Scientist: What surface does this nanobody cover on its target, general stress protein 26 from Hyphomicrobiales?

Target: MSDDTLDTFWKLVKDVHTCMMTTRDGNHLRARPMAPLFDETTHEIRFLTQLSSHKTDELASNPDCNLAFANPSKGDYVSVSGQAYLTQDRKLIDLLWKDDFKAWFKNGKDDPDVGVIRVVPAQAEYWDSNGALKQAWEVFKAKHSDTQPDMGENKKLSP

Starting nanobody: EVQLVESGGGVVQPGGSLRLSCAASGFTDPPLIMYWYRQAAGIERELIARIIKNGKTRYVDSVKGRFTISRDNSENTMYLQMNSLRAEDTGLYYCAALDDEPSPPGQFFYWGQGTLVTVSS

The predicted pose of the binder on its target:
Amino acid sequence: MSDDTLDTFWKLVKDVHTCMMTTRDGNHLRARPMAPLFDETTHEIRFLTQLSSHKTDELASNPDCNLAFANPSKGDYVSVSGQAYLTQDRKLIDLLWKDDFKAWFKNGKDDPDVGVIRVVPAQAEYWDSNGALKQAWEVFKAKHSDTQPDMGENKKLSP
Amino acid sequence: EVQLVESGGGVVQPGGSLRLSCAASGFTDPPLIMYWYRQAAGIERELIARIIKNGKTRYVDSVKGRFTISRDNSENTMYLQMNSLRAEDTGLYYCAALDDEPSPPGQFFYWGQGTLVTVSS
């Protein structure tokens, strides 16, 4: 994919303050609004979240997810498919934290329930001004460090 | 090497109690989340309870009020206190743990070998 489509992708998603994140709950799909935080350097889309929420349990057993971005007033639509990873990395939380998040975390950035969902895209698509589908996906760092969670063996992958 | 070792399974009558343990070894820090799953014959493995390092718990409806999950981060051990056991609770109980990796992104999900619980009249 060309750098122009990737640049367009980031421009489109950065204009959207809320996306719908779809996760697998058993044999069903569930979606909810999420406030994305973008890192073009690492090619990640990140979310502060409550570790105790139901969606984190879904992602732990099945990291596959989709992020849908829609800006109807501009006619911009983006679909991102990828893998979601949970972390409580303090450096990452401190980097991403904004005071407006206190509305969701009563103990602030030090609340022990604060976590981060890191979405690593595997496929990114958008529709251009003529409605033509464009593929903006690259070989992102969409690496699963583990094999599929199909009740198989425990694994740890080293860098 | 990471290992999860379950213990405490056995045979009990309906209404009885069991306490399962899961000893976790090989982790540098306590796992971010630890889980109990169970598998009855002919049914896929199901999550029944989990506990986050911060102490927060979640249970499926079928075990709420009867089972209590806990963990001791200093001993790196998780427990499942099972009360008011029913025939439907019969199955192989697995410990699992999720450990996070900050770079590169990844999740390391580990399984124990399981401990058998049989509830029979």
């Amino acid at each position: 994919m060309s750098d122009d489509t990737l640049d367009t992708f980031w421009k489109l998603v950065k204009d959207v303050h809320t996306c719908m994140m779809t996760t697998r709950d058993g044999n069903h799909l569930r979606a909810r609004p999420m406030a994305p935080l973008f890192d073009e350097t690492t090619h990640e889309i990140r979310f502060l979240t409550q570790l105790s929420s139901h969606k984190t349990d879904e992602l732990a057993s099945n990291p596959d997810c989709n992020l849908a971005f829609a800006n109807p007033s501009k006619g911009d639509y983006v679909s991102v498919s990828g893998q979601a990873y949970l972390t409580q990395d303090r450096k990452l939380i401190d980097l991403l934290w904004k005071d407006d998040f206190k509305a969701w975390f009563k103990n602030g950035k030090d609340d022990p329930d604060v976590g981060v969902i890191r979405v690593v895209p595997a496929q990114a698509e958008y529709w251009d001004s003529n409605g033509a589908l464009k593929q903006a996906w690259e070989v992102f760092k969409a690496k699963h460090s583990d094999t599929q969670p199909d009740m198989g063996e425990n694994k740890k992958l080293s860098p | 090497e990471v290992q999860l070792v379950e213990s405490g399974g056995g045979v009990v009558q309906p209404g009885g109690s069991l306490r399962l343990s899961c000893a976790a070894s090989g982790f540098t820090d306590p796992p971010l989340i630890m889980y109990w799953y169970r598998q009855a014959a002919g049914i896929e493995r199901e999550l029944i309870a989990r506990i986050i390092k911060n102490g927060k718990t979640r249970y499926v409806d079928s075990v709420k009020g009867r089972f209590t999950i806990s963990r001791d981060n200093s001993e790196n051990t998780m427990y499942l206190q099972m009360n008011s056991l029913r025939a439907e609770d019969t199955g192989l109980y697995y410990c699992a743990a999720l450990d996070d990796e900050p770079s590169p992104p990844g999740q390391f999900f580990y399984w124990g070998q399981g401990t058998l619980v049989t509830v029979s009249s």

Colleague: It covers a short helix, neighbouring strands and the loops around them. Residues are numbered sequentially along each chain, not by an antibody scheme. All structures and binding effects here are computed predictions, not laboratory measurements.

Scientist: What does N54G do in CDR2?

Colleague: Binder Asn54 rests against target Pro112 and hydrogen-bonds to its backbone. With the swap, predicted binding is improved, and this becomes the working design. Gly54 only grazes that proline and the pose shifts, so losing the side chain may let the nanobody settle more comfortably.

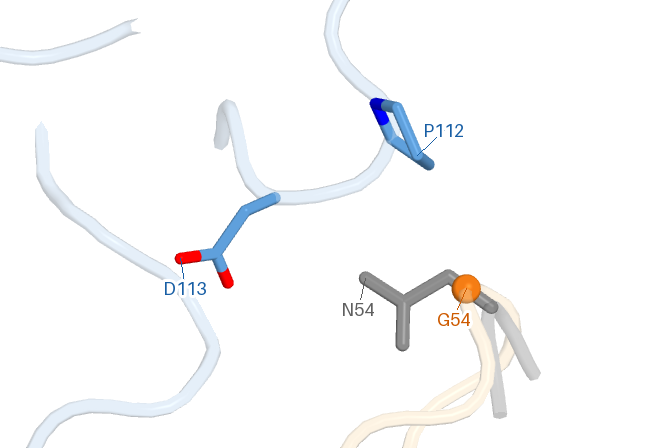
N54G beside target Pro112 and Asp113, with the old side chain gray, the new residue orange and target residues blue. In every panel, a dashed line is a polar contact in that particular model; the text goes by what most predictions agree on, which may be fewer bonds.

Scientist: And L98F/P105G/Q107T in CDR3?

Colleague: Binder Leu98 touches target Ala60, Pro105 lies against target Arg118 and Val120, and Gln107 meets target Tyr85 and the Leu86 backbone. The variant scores far below the working design. It has no reliable pose, so the swaps cannot be judged separately.

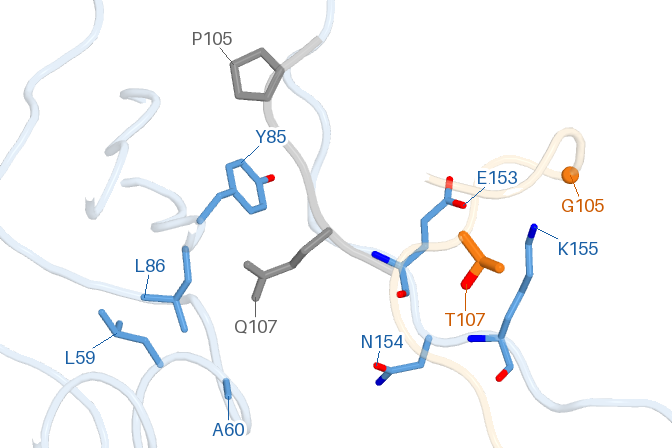
Q107T and P105G, overlaid near target Ala60, Tyr85 and Leu86.

Scientist: What about D99A/D100E/Q107T?

Colleague: Besides Gln107, this changes binder Asp99, which has no stable contact, and Asp100, which hydrogen-bonds to target Thr87. Predicted binding is reduced. Glu100 and Thr107 keep the bonds to target Thr87 and Leu86, but the pose shifts. Despite new contacts elsewhere, binder Pro102 and Pro105 lose their hold on the target's Arg118 and Val120 patch, which may be the cost.

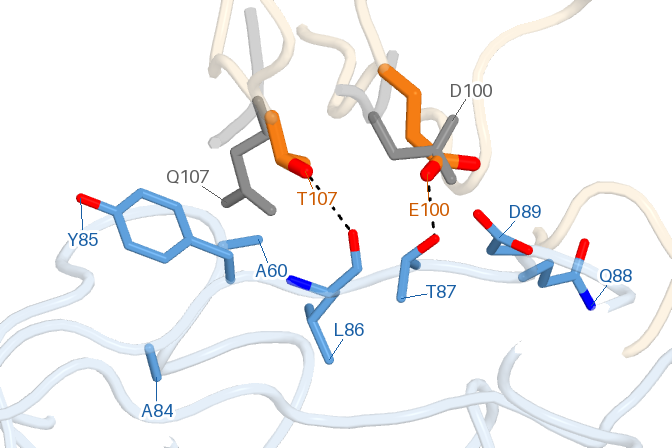
Q107T and D100E near target Tyr85, Leu86 and Thr87.

Scientist: How does K56N fare?

Colleague: Binder Lys56 touches target Ser52 and forms a salt bridge with target Asp113. The modelled interaction gets much weaker, with no dependable pose. Asparagine is shorter and neutral, so the lysine's reach and charge probably matter.

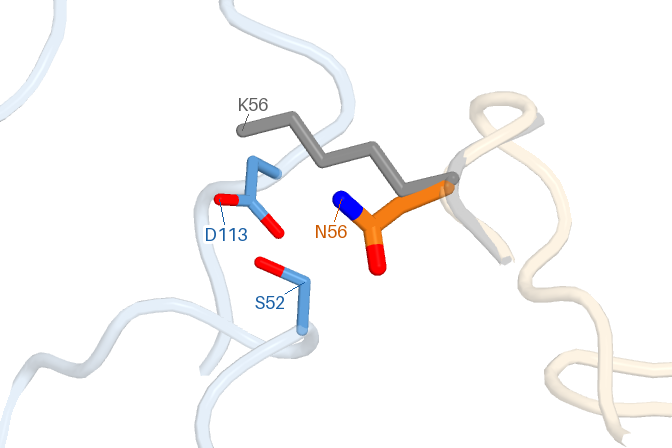
K56N, overlaid near target Ser52 and Asp113.

Scientist: What happens with I52T/L98F/D100E?

Colleague: Binder Ile52 sits against target Leu51 and Ser52, while Leu98 and Asp100 meet target Ala60 and Thr87. Predicted binding is far weaker. Without a trustworthy pose, contacts cannot show which swap is responsible.

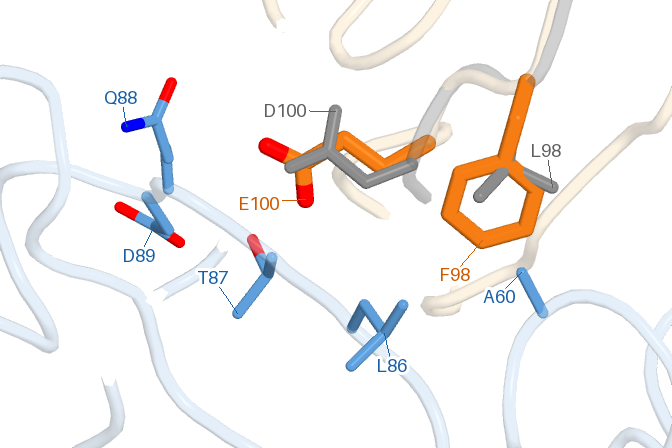
D100E and L98F, overlaid near target Ala60 and Thr87.

Scientist: And L32F/R58T/F109Y, across all three CDRs?

Colleague: Binder Leu32 nestles among target Leu51, Leu86, Thr87 and Gln88. Binder Arg58 engages the target's Ser52 backbone, His54 and Asp57, while binder Phe109 has no regular partner. This scores far below the working design, and its placement is uncertain. Removing the arginine's salt bridge or crowding the leucine's site could each contribute.

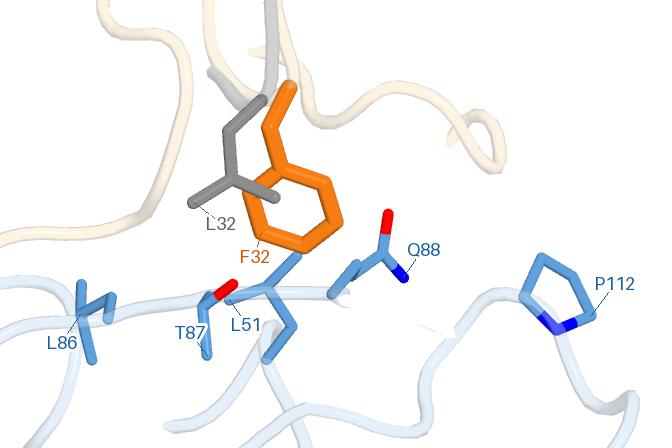
L32F, overlaid near target Leu51, Leu86 and Gln88.

Scientist: What does L98F do alone?

Colleague: It replaces the binder leucine lying on target Ala60. Predicted binding is sharply reduced, and no convincing pose emerges. A rigid aromatic ring may be too bulky against this helix.

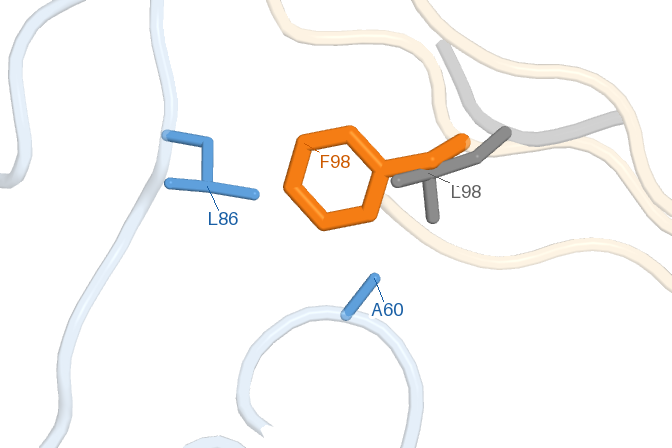
L98F beside target Ala60 and Leu86.

Scientist: How about G54I/P102D/P105M?

Colleague: Binder Gly54 brushes target Pro112, Pro102 hydrogen-bonds through its backbone to target Arg118, and Pro105 covers target Arg118 and Val120. The modelled interaction gets much weaker, leaving the pose unresolved. Losing both prolines might loosen CDR3, though the bulky isoleucine could also interfere.

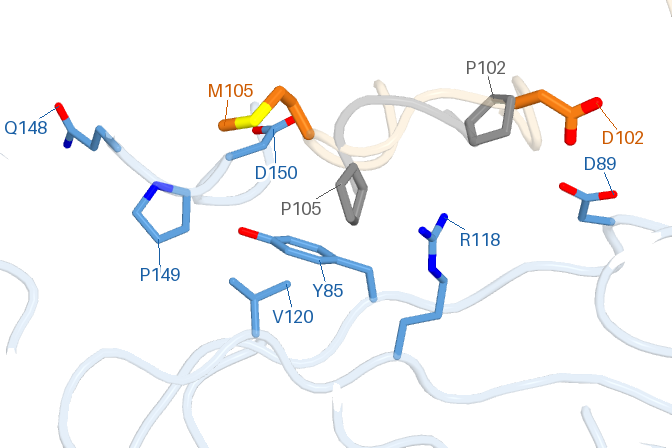
P105M and P102D, overlaid near target Tyr85, Arg118 and Val120.

Scientist: What comes of D100V/F108Q/F109H?

Colleague: Binder Asp100 bonds to target Thr87, and neither phenylalanine has a lasting contact in the working design. Predicted binding is much stronger, so this becomes the working design, with N54G retained. Val100 only skims target Leu86 and Gln108 finds no stable partner, but His109 hydrogen-bonds to the target's Ala60 backbone and touches its Met151.

Binder Tyr35 and Tyr37 also close against that methionine, with Tyr37 bonding to its backbone, while binder Gln107 gives up its bond to target Leu86. Histidine offers a hydrogen-bonding ring where phenylalanine cannot, which may help, but no swap here is isolated.

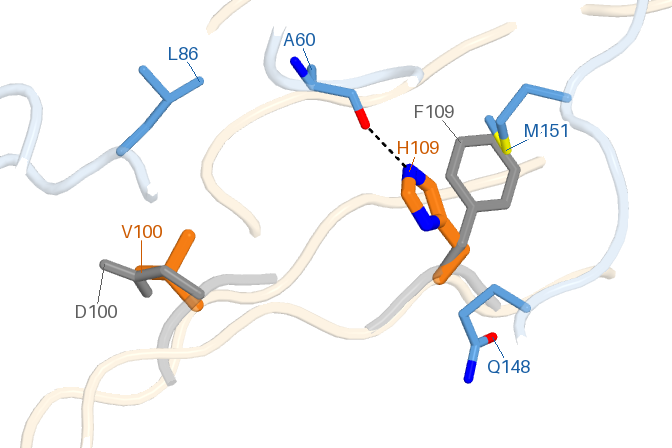
F109H and D100V near target Ala60, Leu86 and Met151.

Scientist: From there, what about D29L/K53I/L98F?

Colleague: Binder Asp29 has no consistent contact, Lys53 grazes target Gln88, and Leu98 still meets target Ala60. The variant scores below the working design. Leu29 stays unengaged, Ile53 only brushes the target, and Phe98 reaches target Leu86 as well as Ala60. These contacts do not explain the decline.

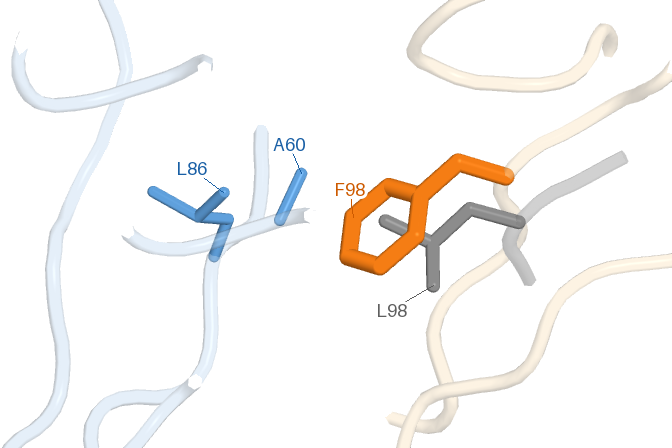
L98F with target Ala60 and Leu86.

Scientist: And Q107T by itself?

Colleague: Binder Gln107 now hydrogen-bonds to the target backbone at Leu59 and Ala60 and leans on its Tyr85. Predicted binding is far weaker. Thr107 keeps the tyrosine contact but loses those bonds, probably because it is too short. A new bond from binder His109 to target Gln148 does not compensate.

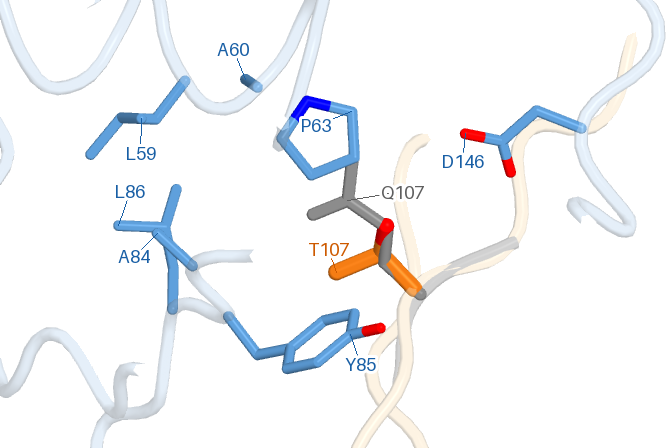
Q107T near target Leu59, Ala60 and Tyr85.

Scientist: How does L98F alone fare in this background?

Colleague: Binder Leu98 starts against target Ala60, and the swap scores far below the working design. Phe98 adds contact with target Leu86, and binder Gln107 with target Pro63. More contact need not mean a better fit, and the ring may strain the packing.

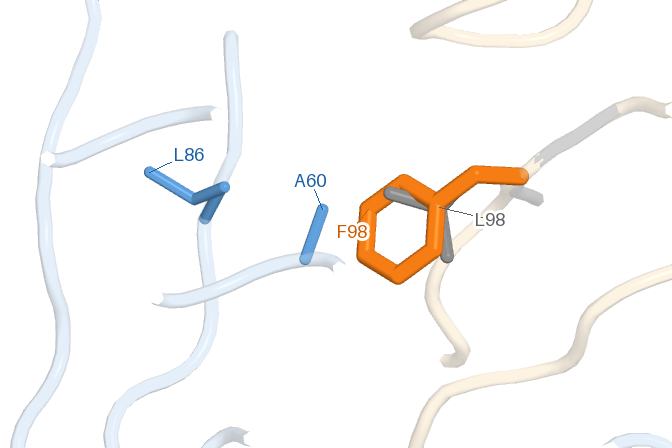
L98F, overlaid beside target Ala60 and Leu86.

Scientist: What about L98F/S103E/P105G?

Colleague: Along with that leucine, this replaces binder Ser103, which lacks a stable contact, and Pro105, which lies on target Tyr85, Arg118 and Val120. Predicted binding is greatly reduced. Neither Glu103 nor Gly105 holds the target, and binder Gln107 loses its backbone bonds. Those losses may hurt, though L98F alone already causes a large drop.

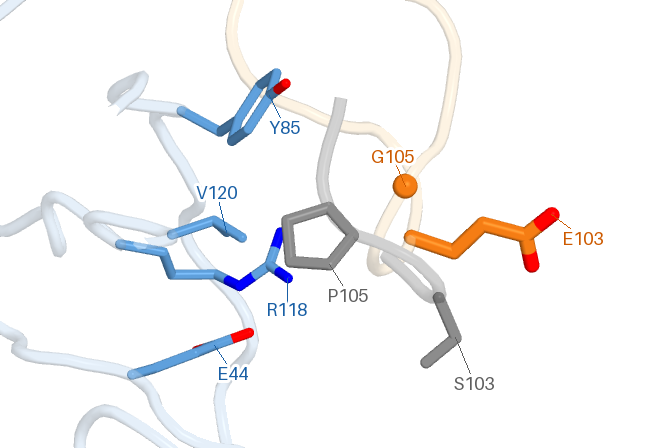
P105G and S103E near target Tyr85, Arg118 and Val120.

Scientist: And L98F/P105G/Q107T on this working design?

Colleague: These binder residues together span the target's helix at Leu59 and Ala60 and its strands at Tyr85, Arg118 and Val120. Again the modelled interaction gets much weaker, with no reliable pose. That fits the separate results for L98F and Q107T, leaving the glycine's share unknown.

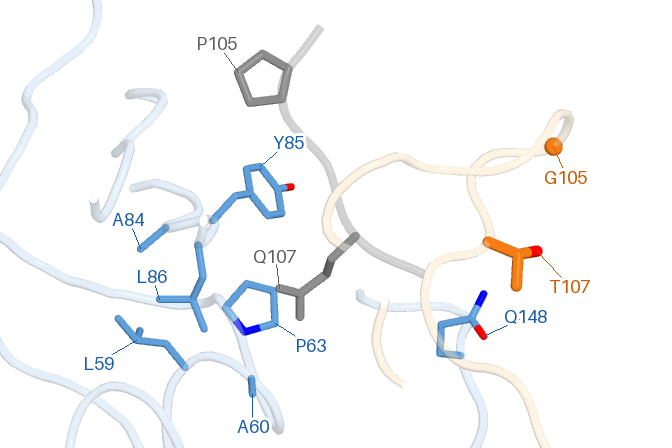
Q107T and P105G, overlaid near target Leu59, Ala60 and Tyr85.

Scientist: What does I52T do alone?

Colleague: Binder Ile52 touches target Leu51 and Ser52. Predicted binding is weaker. Thr52 keeps both contacts and binder Lys53 gains a hydrogen bond to target Gln88, but binder Lys56 loses its salt bridge to target Asp113. That loss, or poorer hydrophobic cover from threonine, may be the reason.

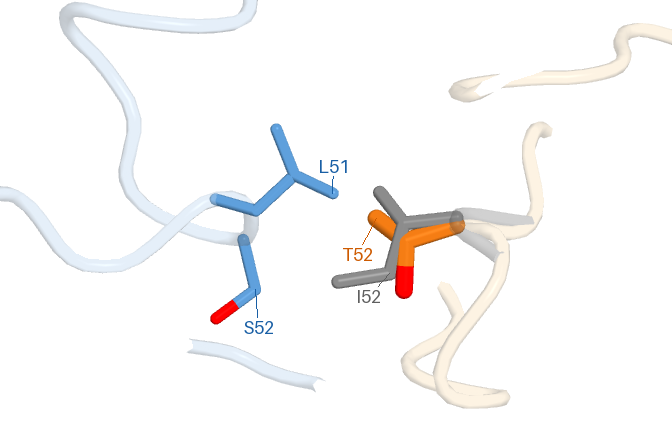
I52T beside target Leu51 and Ser52.

Scientist: And Q108H?

Colleague: Binder Gln108 has no persistent target contact. Predicted binding is essentially unchanged, and the working design stays. His108 is likewise unengaged, which probably explains the tolerance, although binder Arg58 picks up target Pro159.

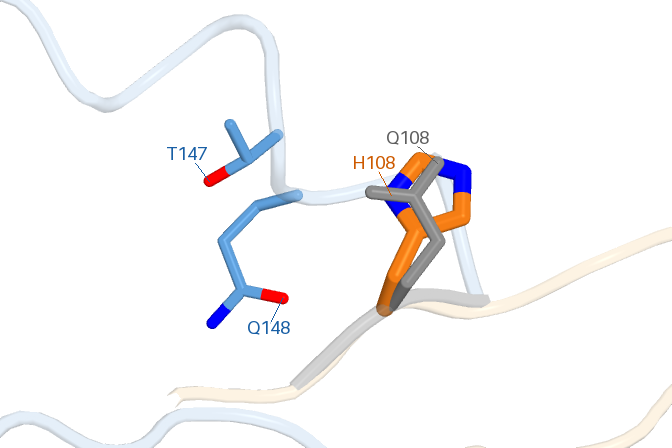
Q108H near target Thr147 and Gln148.

Scientist: Which design comes out best overall?

Colleague: The one carrying N54G/D100V/F108Q/F109H. It scores far above the start, and its interface is predicted with confidence.

Final nanobody: EVQLVESGGGVVQPGGSLRLSCAASGFTDPPLIMYWYRQAAGIERELIARIIKGGKTRYVDSVKGRFTISRDNSENTMYLQMNSLRAEDTGLYYCAALDVEPSPPGQQHYWGQGTLVTVSS

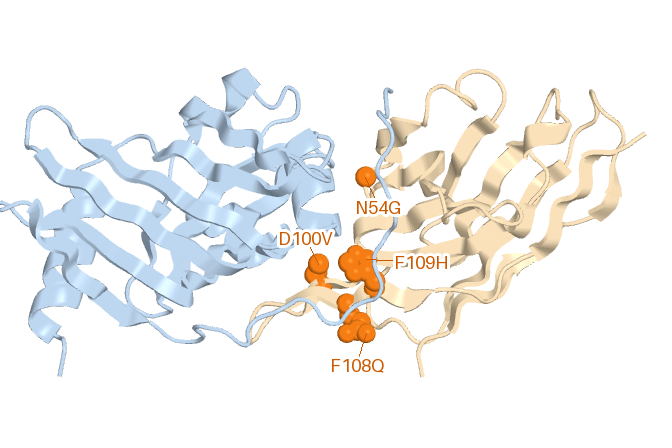
The final complex, with the target pale blue, the binder pale orange and side chains that differ from the start as orange spheres.

Scientist: So what does this target want from a binder?

Colleague: In CDR2, the predictions favor hydrophobic Ile52 against target Leu51, a tiny residue at 54, and long, positive Lys56 facing target Asp113. Binder Arg50 and Arg58 pair with target Asp57, though neither is changed alone.

In CDR3, they favor leucine at 98 over target Ala60 and a glutamine at 107 long enough to reach the helix backbone. The best model also keeps binder Pro102 and Pro105 on the strands and gathers binder Tyr35, Tyr37 and His109 around target Met151. Binder Val100, Gln108 and His109 are supported only as a set, and position 108 also tolerates histidine.

The predictions argue against phenylalanine at binder position 98, threonine at 52 or 107, and a short, neutral side chain at 56.